# Designing a minibinder for a phage gp6-like head-tail connector protein

The target is a phage gp6-like head-tail connector protein from Sphingomonas.

Target sequence: MAEPVSVKQLKDQLRLDPSFADEDGYLLDLIVAARRMAEKWTNRTIVGTAPSLPTEDMPIATRAILMLAAHWYDERDASAGPPQSVAALLAPLRHWGV

Starting binder sequence: SPSAEEELFIALADTFGALAKLRGEKDADKKRVKILNSVIKEYSKEAKKADKDDKKLINSFIKGLKKVKKLVKDGKFTMDSFMDAMDDFLQQ

Co-folded model of the target and the binder:
């Protein structure tokens, strides 16, 4: 399984010009970091050949990763915001076993 | 209601975001050390008040942040090196 969020999708969320590629590496780094955090919070794997996140949960995980990456890109100061909302969105996906 | 795990996830995400936002700024690494010192100080206080299980988790978080601080001081901070330094906490 490749990254569930593409740079194109993140650009769309941020309303960035899709042809402006100067930040593609940075945007991908944000996506990867957000995916790694989502994997840890859910105790699930999302990428690789046999991810443990159920396929039906992938759209919610994708949205959470997108929200978190977009939040980090946006330089506005927010006292409360997406990390709490991301944790809430991902909480039902958590695997509570061992 | 938030658990210690949820609180630390939010703190991890907020700390990462604060360090990443300094990308390209003059004195970025100096500012990163200041942020890390503040977060480490805050959670050191929380660890003193926590029960045994929460203390273990909070101390793992602090240990990871101290590894990140060393990376920043050595000029080796990246988004990947941050996540690698926090891996022991993330595997708790």
């Amino acid at each position: 399984m490749a990254e569930p969020v593409s740079v194109k999708q993140l650009k769309d969320q941020l309303r960035l010009d899709p042809s402006f590629a100067d930040e593609d590496g940075y945007l991908l780094d944000l996506i990867v970091a957000a995916r790694r955090m989502a994997e840890k919070w859910t105790n699930r794997t999302i990428v690789g050949t046999a991810p443990s996140l159920p396929t039906e949960d992938m759209p919610i995980a994708t949205r959470a990763i997108l929200m978190l990456a977009a939040h980090w890109y946006d330089e506005r100061d927010a006292s409360a915001g997406p990390p709490q909302s991301v944790a809430a969105l991902l909480a039902p996906l958590r695997h509570w076993g061992v | 209601s938030p658990s210690a795990e949820e609180e630390l996830f939010i703190a991890l995400a907020d700390t990462f975001g604060a360090l990443a936002k300094l990308r390209g700024e003059k004195d970025a690494d100096k500012k990163r050390v200041k942020i890390l010192n503040s977060v480490i100080k805050e959670y050191s206080k929380e660890a003193k008040k926590a029960d045994k299980d929460d203390k273990k988790l909070i101390n793992s978080f602090i240990k990871g942040l101290k590894k990140v601080k060393k990376l920043v001081k050595d000029g080796k901070f990246t988004m990947d090196s941050f996540m690698d330094a926090m891996d022991d906490f993330l595997q708790q």

Every structure and effect on binding here is computed, a judgement drawn from a predicted interface rather than a measurement.

## Asp87 to Gly

The binder's Asp87, in helix 4, has no steady target contact. Can glycine here be regarded as beneficial for predicted binding?

No, it appears inconsequential, and the starting design remains the running best. Glycine makes no steady contact either, though the binder's Met83 now reaches the target's Ala33. The aspartate probably contributes little.

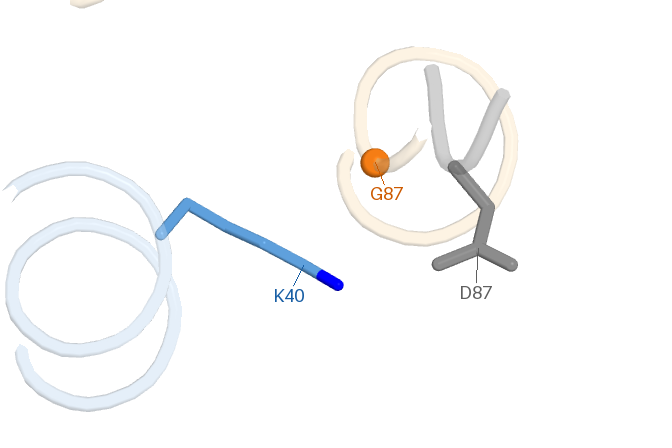
Asp87 to Gly near the target's Lys40, with the old side chain gray, the new one orange and target residues blue. In every panel, a dashed line is a polar contact in that particular model; only those that persist from model to model count as bonds in the text.

## Phe9 to Trp, Ala13 to Tyr, Asp84 to Glu, Leu90 to Met

In binder helix 1, Phe9 lies against the target's Met37, Trp41, Val86 and Ala87, while Ala13 touches its Pro83 and makes a backbone hydrogen bond to its Trp72. In helix 4, Asp84 forms a salt bridge with target Arg36, and Leu90 meets target Lys40. How well is this mutant predicted to bind?

Probably far less well than before. It cannot be placed reliably on the target. Bulkier rings at 9 and 13 may crowd the interface, but no mutation can be singled out.

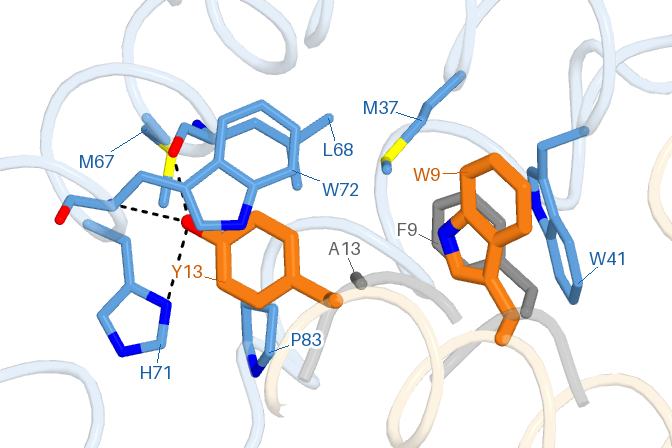
Ala13 to Tyr and Phe9 to Trp, with target residues including Met37, Trp41, Trp72 and Pro83.

## Asp14 to Leu, Phe16 to Trp, Met79 to Arg, Gln91 to Tyr

The binder's Asp14 and Gln91 graze the target's Pro83 and Lys40, respectively. Phe16, in helix 1, contacts target Ala33, Met37 and Trp72, and Met79, in helix 4, covers target Tyr26, Asp29 and Leu30. What do these mutations do to the interaction?

They are predicted to loosen it greatly, leaving no dependable binding arrangement. A larger ring at 16 or a charge against a partly oily patch at 79 could be responsible.

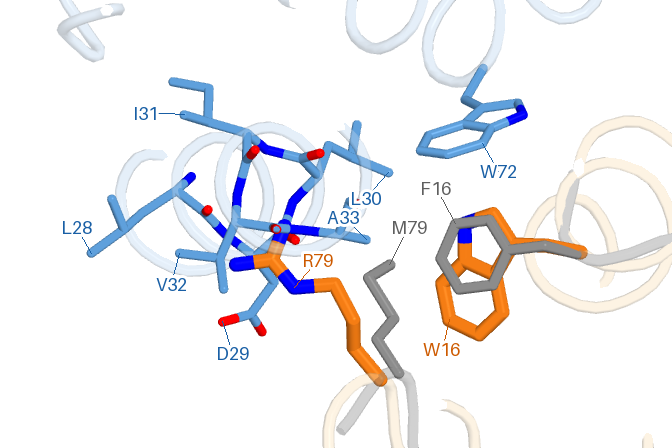
Met79 to Arg and Phe16 to Trp, laid onto the earlier design's pose, near target Asp29, Leu30, Ala33 and Trp72.

## Met83 to Val

The binder's Met83, in helix 4, rests against the target's Arg36 and Met37. Is the valine mutant expected to bind less well than the running best?

Yes, weaker binding is predicted. Valine keeps both partners and adds target Lys40. Binder Phe82, Asp87 and Phe89 gain contacts with target Met37, Lys40 and Trp41, respectively, while binder Leu12 loses Met37. These contacts do not readily explain the decline.

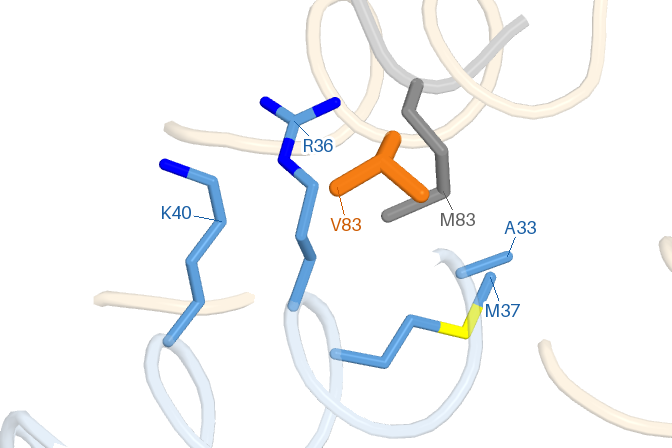
Met83 to Val beside the target's Ala33, Arg36, Met37 and Lys40.

## Ala13 to Val, Met83 to Val, Asp87 to Gly, Gln91 to Ser

The binder's Ala13 adjoins target Trp72 and Pro83, and Met83 adjoins target Arg36 and Met37. Binder Asp87 has no steady partner, and Gln91 skims target Lys40. Is this combination a gain, a loss or a wash?

A predicted gain, and all four mutations enter the running best. Val13 keeps the backbone hydrogen bond and nestles against target Leu68, Trp72 and Pro83. Val83 adds target Ala33 and Lys40, and Gly87 and Ser91 only brush that lysine. Binder Phe89 and Leu90 gain target Trp41; Leu90 also gains target Met37, which Phe16 loses.

Val13 plausibly fills a hydrophobic hollow, but it is not tested alone. Since neither Val83 nor Gly87 helps by itself, the combination may matter.

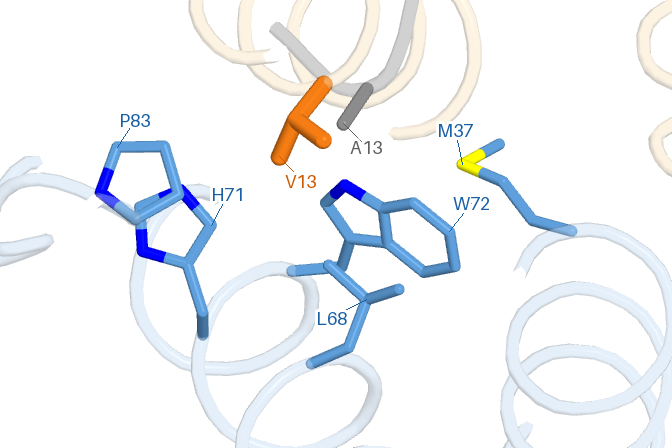
Ala13 to Val among target residues including Leu68, Trp72 and Pro83.

## Asp14 to Thr, Met79 to Gln

The binder's Asp14 sits near a like charge, the target's Glu75, while Met79 spans target Tyr26, Asp29, Leu30 and Ala33. Can this pair of mutations be regarded as beneficial?

No, it is predicted to be highly detrimental, with no convincing placement. Threonine should remove a repulsion, so the likelier cause is losing methionine's flexible, nonpolar fit, though neither mutation is isolated.

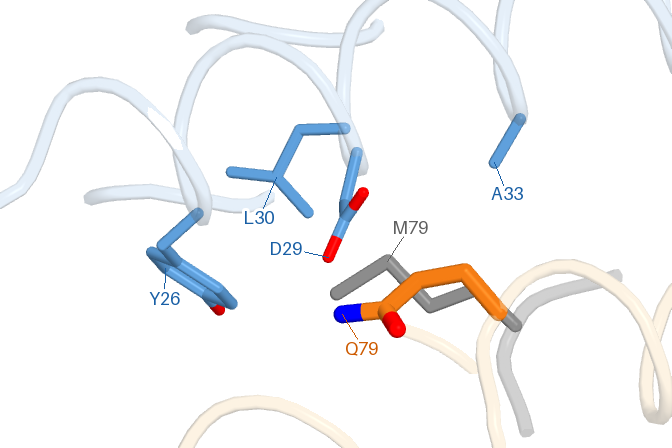
Met79 to Gln beside the target's Tyr26, Asp29, Leu30 and Ala33.

## Ala20 to Phe

The binder's Ala20, in helix 1, makes only glancing contact with the target's Tyr26. With phenylalanine here, how well is the design predicted to bind?

Probably better than before, and Phe20 joins the running best. The ring also only skims Tyr26, so contacts do not explain the gain. A larger hydrophobic side chain might steady the binder's own fold.

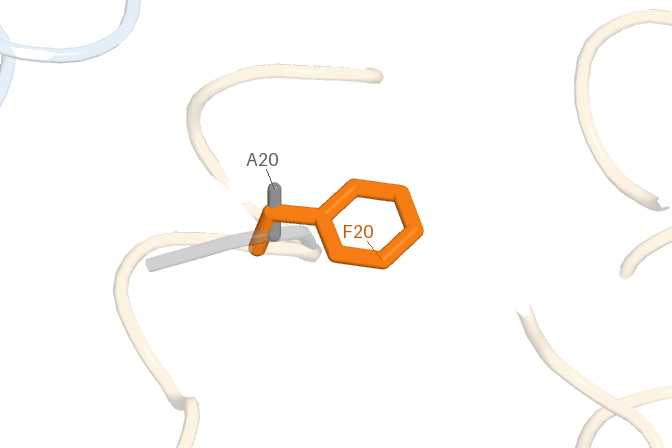
Ala20 to Phe, with no target residue close enough to be drawn.

## Phe9 to Pro, Phe16 to Ser, Arg23 to Leu, Met79 to Ile

The binder's Phe9 contacts target Met37, Trp41, Val86 and Ala87, and Phe16 contacts target Ala33 and Trp72. Binder Arg23, in a loop, pairs with target Glu23 and leans on target Tyr26, part of the patch under Met79. What happens to the interaction?

It is predicted to loosen drastically, and the binder finds no reliable position. Lost aromatic rings, a lost salt bridge, a reshaped side chain at 79 and a helix-disrupting proline could all contribute.

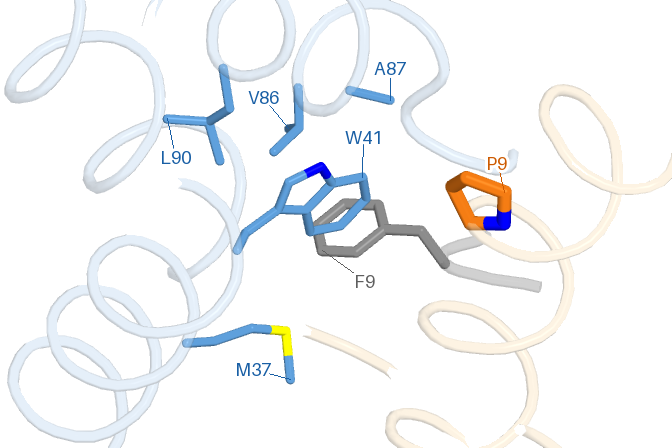
Phe9 to Pro with the target's Met37, Trp41, Val86, Ala87 and Leu90.

## Ala18 to Lys, Asp80 to Trp

The binder's Ala18, in helix 1, grazes target Glu75. Asp80, in helix 4, holds target Arg36 through a salt bridge and a backbone hydrogen bond. Is weaker binding expected from this mutant?

Yes, far weaker binding is predicted, and the modelled placement is unreliable. Tryptophan cannot replace the charge pairing, which makes it the likelier cause, although this mutant cannot separate the two mutations.

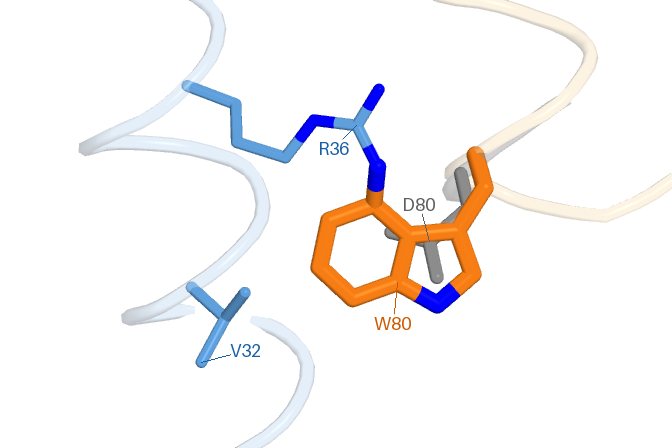
Asp80 to Trp near the target's Val32 and Arg36.

## Glu6 to Ile

The binder's Glu6, in helix 1, lightly touches the target's Gln84 and Ala87. Is isoleucine a gain, a loss or a wash?

A predicted wash, so Glu6 stays. Isoleucine only brushes Ala87, suggesting that this position is too peripheral for a hydrophobic side chain to help.

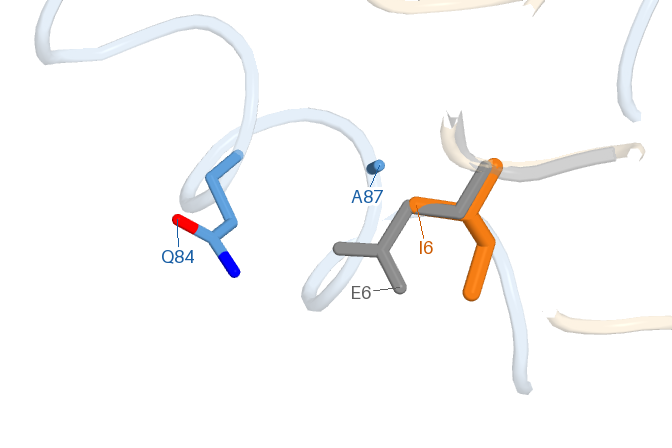
Glu6 to Ile near the target's Gln84 and Ala87.

## Phe16 to Tyr, Leu90 to Phe

The binder's Phe16 meets target Ala33 and Trp72, and its Leu90 meets target Met37, Lys40 and Trp41. Can these larger side chains be regarded as beneficial?

No, they are predicted to be strongly detrimental. Tyr16 gains target Met37, while Phe90 loses it. Binder Asp14 gains a hydrogen bond to target His71, and Phe20 reaches target Leu30. However, binder Arg23 loses its salt bridge, and Met79 leaves target Tyr26 and Asp29. The added bulk may shift the binder enough to disturb that end of the interface.

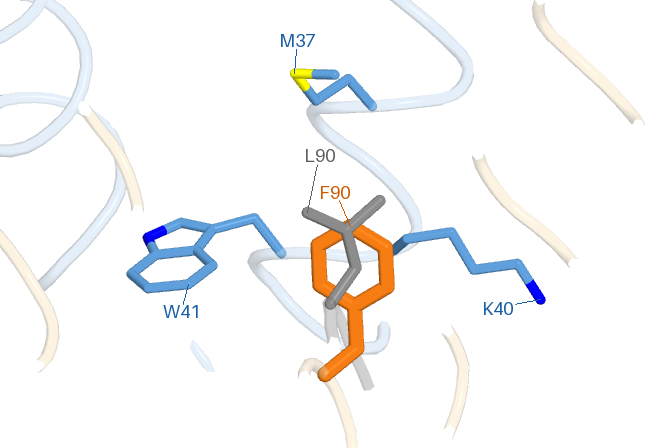
Leu90 to Phe beside the target's Met37, Lys40 and Trp41.

## Val83 to Ala, Asp84 to Glu

In the running best, Val83 lies against target Arg36 and Lys40, and Asp84 forms a salt bridge with that arginine. How well is this mutant predicted to bind?

Probably far less well, as no trustworthy placement emerges. Alanine may leave a gap, or the longer glutamate may misplace its charge. Both mutants carrying Glu84 fare badly, but neither isolates it.

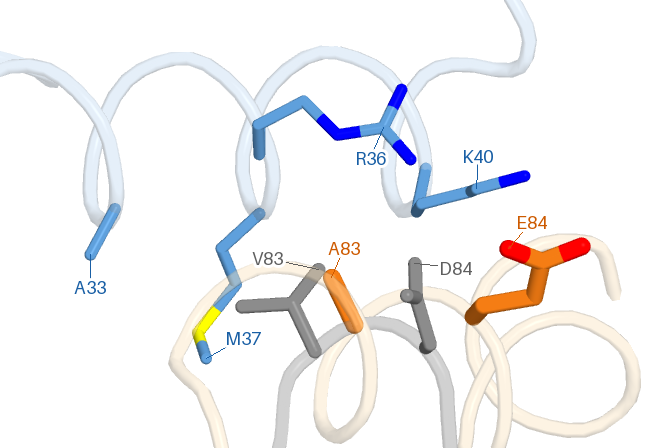
Val83 to Ala and Asp84 to Glu with the target's Ala33, Arg36, Met37 and Lys40.

## Asp80 to Trp

Here the binder's Asp80, partner of the target's Arg36, changes alone. What does tryptophan do to the interaction?

It is predicted to loosen it severely, again without a reliable placement. This mutation is thus sufficient for a large loss without Lys18, probably because a bulky neutral ring displaces the arginine's acidic partner.

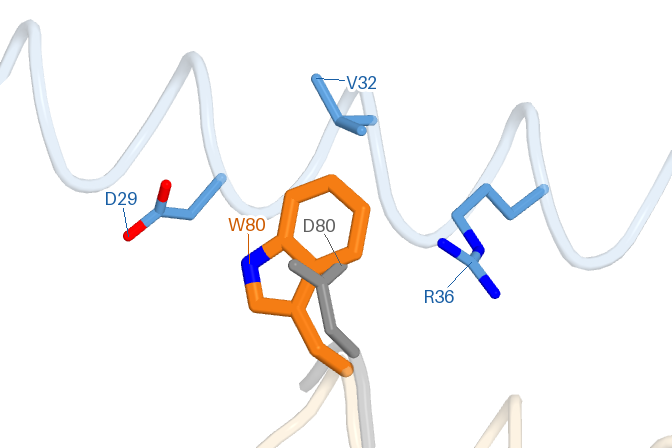
Asp80 to Trp near the target's Asp29, Val32 and Arg36.

## Val83 to Leu

The binder's Val83 sits against the target's Arg36 and Lys40. Is the leucine mutant expected to bind less well than the running best?

Yes, much weaker binding is predicted. Leucine trades target Lys40 for Met37, and binder Phe20 gains target Leu30. Meanwhile, binder Arg23 loses its salt bridge, and Met79 loses target Tyr26 and Leu30. Since the longer methionine is tolerated in the starting design, leucine's branched shape may be what unsettles helix 4.

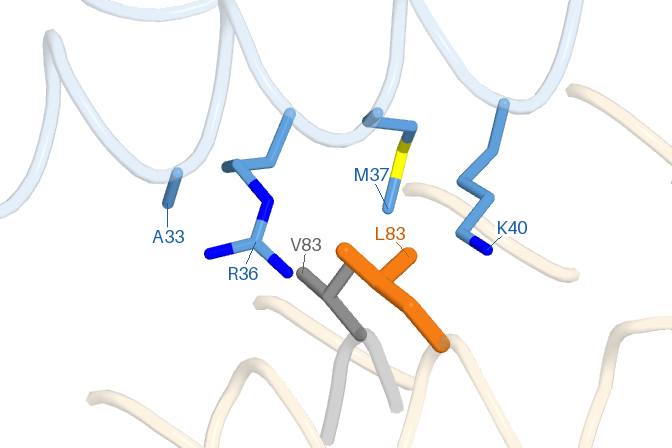
Val83 to Leu beside the target's Ala33, Arg36, Met37 and Lys40.

## Leu12 to Thr, Val83 to Leu, Phe89 to Pro, Gln92 to Ser

The binder's Leu12 touches target Met37, Val83 touches target Arg36 and Lys40, and Phe89 touches target Trp41. Its terminal Gln92 grazes target Arg94 and Trp96. Gain, loss or wash?

A large predicted loss. Thr12 keeps Met37, and Leu83 meets target Ala33, Arg36 and Met37, but Pro89 and Ser92 make no steady contact. Binder Glu6 gains target Trp41. Binder Glu5 loses its salt bridge to target Arg94, Met79 loses target Ala33, and Asp80 loses its backbone hydrogen bond. Leu83 alone could account for the outcome, and proline may also distort helix 4.

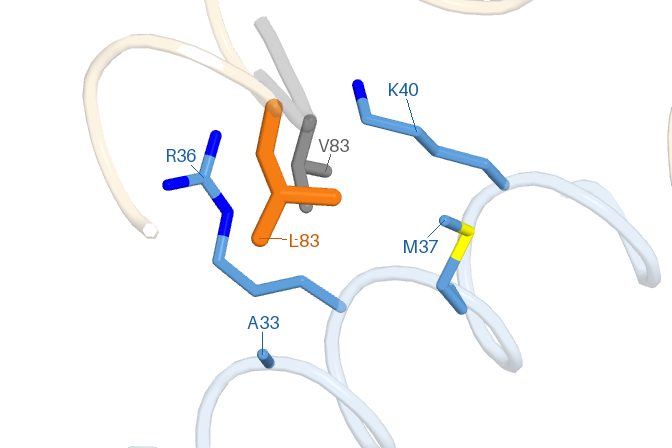
Val83 to Leu in this combined mutant, with the target's Ala33, Arg36, Met37 and Lys40.

## Glu5 to Asn, Phe20 to Ile

The binder's Glu5, in helix 1, lies against target Trp41 and forms a salt bridge with target Arg94. Binder Phe20 only skims target Tyr26. Can this pair be regarded as beneficial?

Yes, it is predicted to be beneficial, and both mutations enter the running best. Asn5 keeps Trp41 but gives up the salt bridge, while Ile20 settles against target Trp72. The new hydrophobic contact may outweigh the lost charge pair, though neither mutation is tested alone.

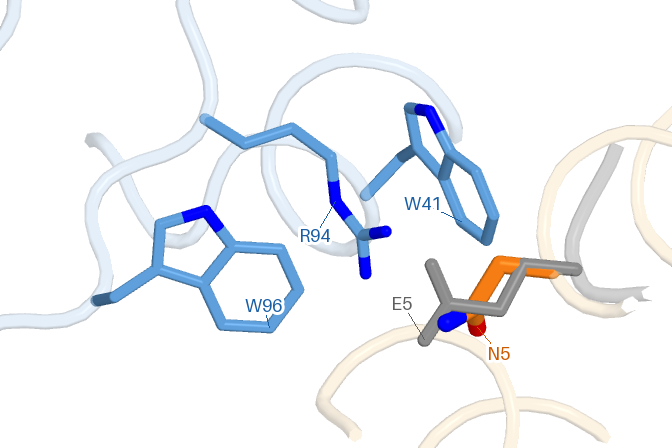
Glu5 to Asn with the target's Trp41, Arg94 and Trp96.

## What this target wants from a binder

This last mutant is the overall best, with a confidently modelled interface and far better predicted binding than the starting design. It carries Glu5 to Asn, Ala13 to Val, Ala20 to Ile, Met83 to Val, Asp87 to Gly and Gln91 to Ser.

Final binder sequence: SPSANEELFIALVDTFGALIKLRGEKDADKKRVKILNSVIKEYSKEAKKADKDDKKLINSFIKGLKKVKKLVKDGKFTMDSFVDAMGDFLSQ

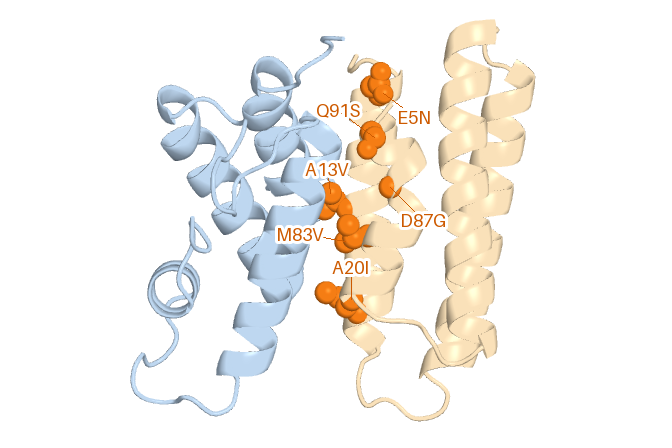
The final complex, with the target pale blue, the binder pale orange and side chains that differ from the start as orange spheres.

Along binder helix 1, the predictions favor hydrophobic side chains of well-matched size: Phe9 against target Trp41, Val86 and Ala87, Ile10 against target Pro83 and Gln84, and Leu12 against target Met37. Binder Val13, Phe16 and Ile20 gather around target Trp72.

Along helix 4, they favor Met79 on the target's Tyr26 and Leu30 patch, with Phe82, Val83, Phe89 and Leu90 covering target Met37, Lys40 and Trp41. Valine at 83 is favored only in combination with other mutations.

The charge pairs to keep are binder Asp80 and Asp84 with target Arg36, and binder Arg23 with target Glu23. The bridge to target Arg94 appears dispensable, and binder positions 6 and 87 tolerate the changes tried.

The predictions most clearly disfavor tryptophan at binder position 80 and leucine at 83. Larger rings at 9, 13, 16 or 90, replacements for Met79 and prolines within the helices also look risky, though that evidence comes only from combined mutations.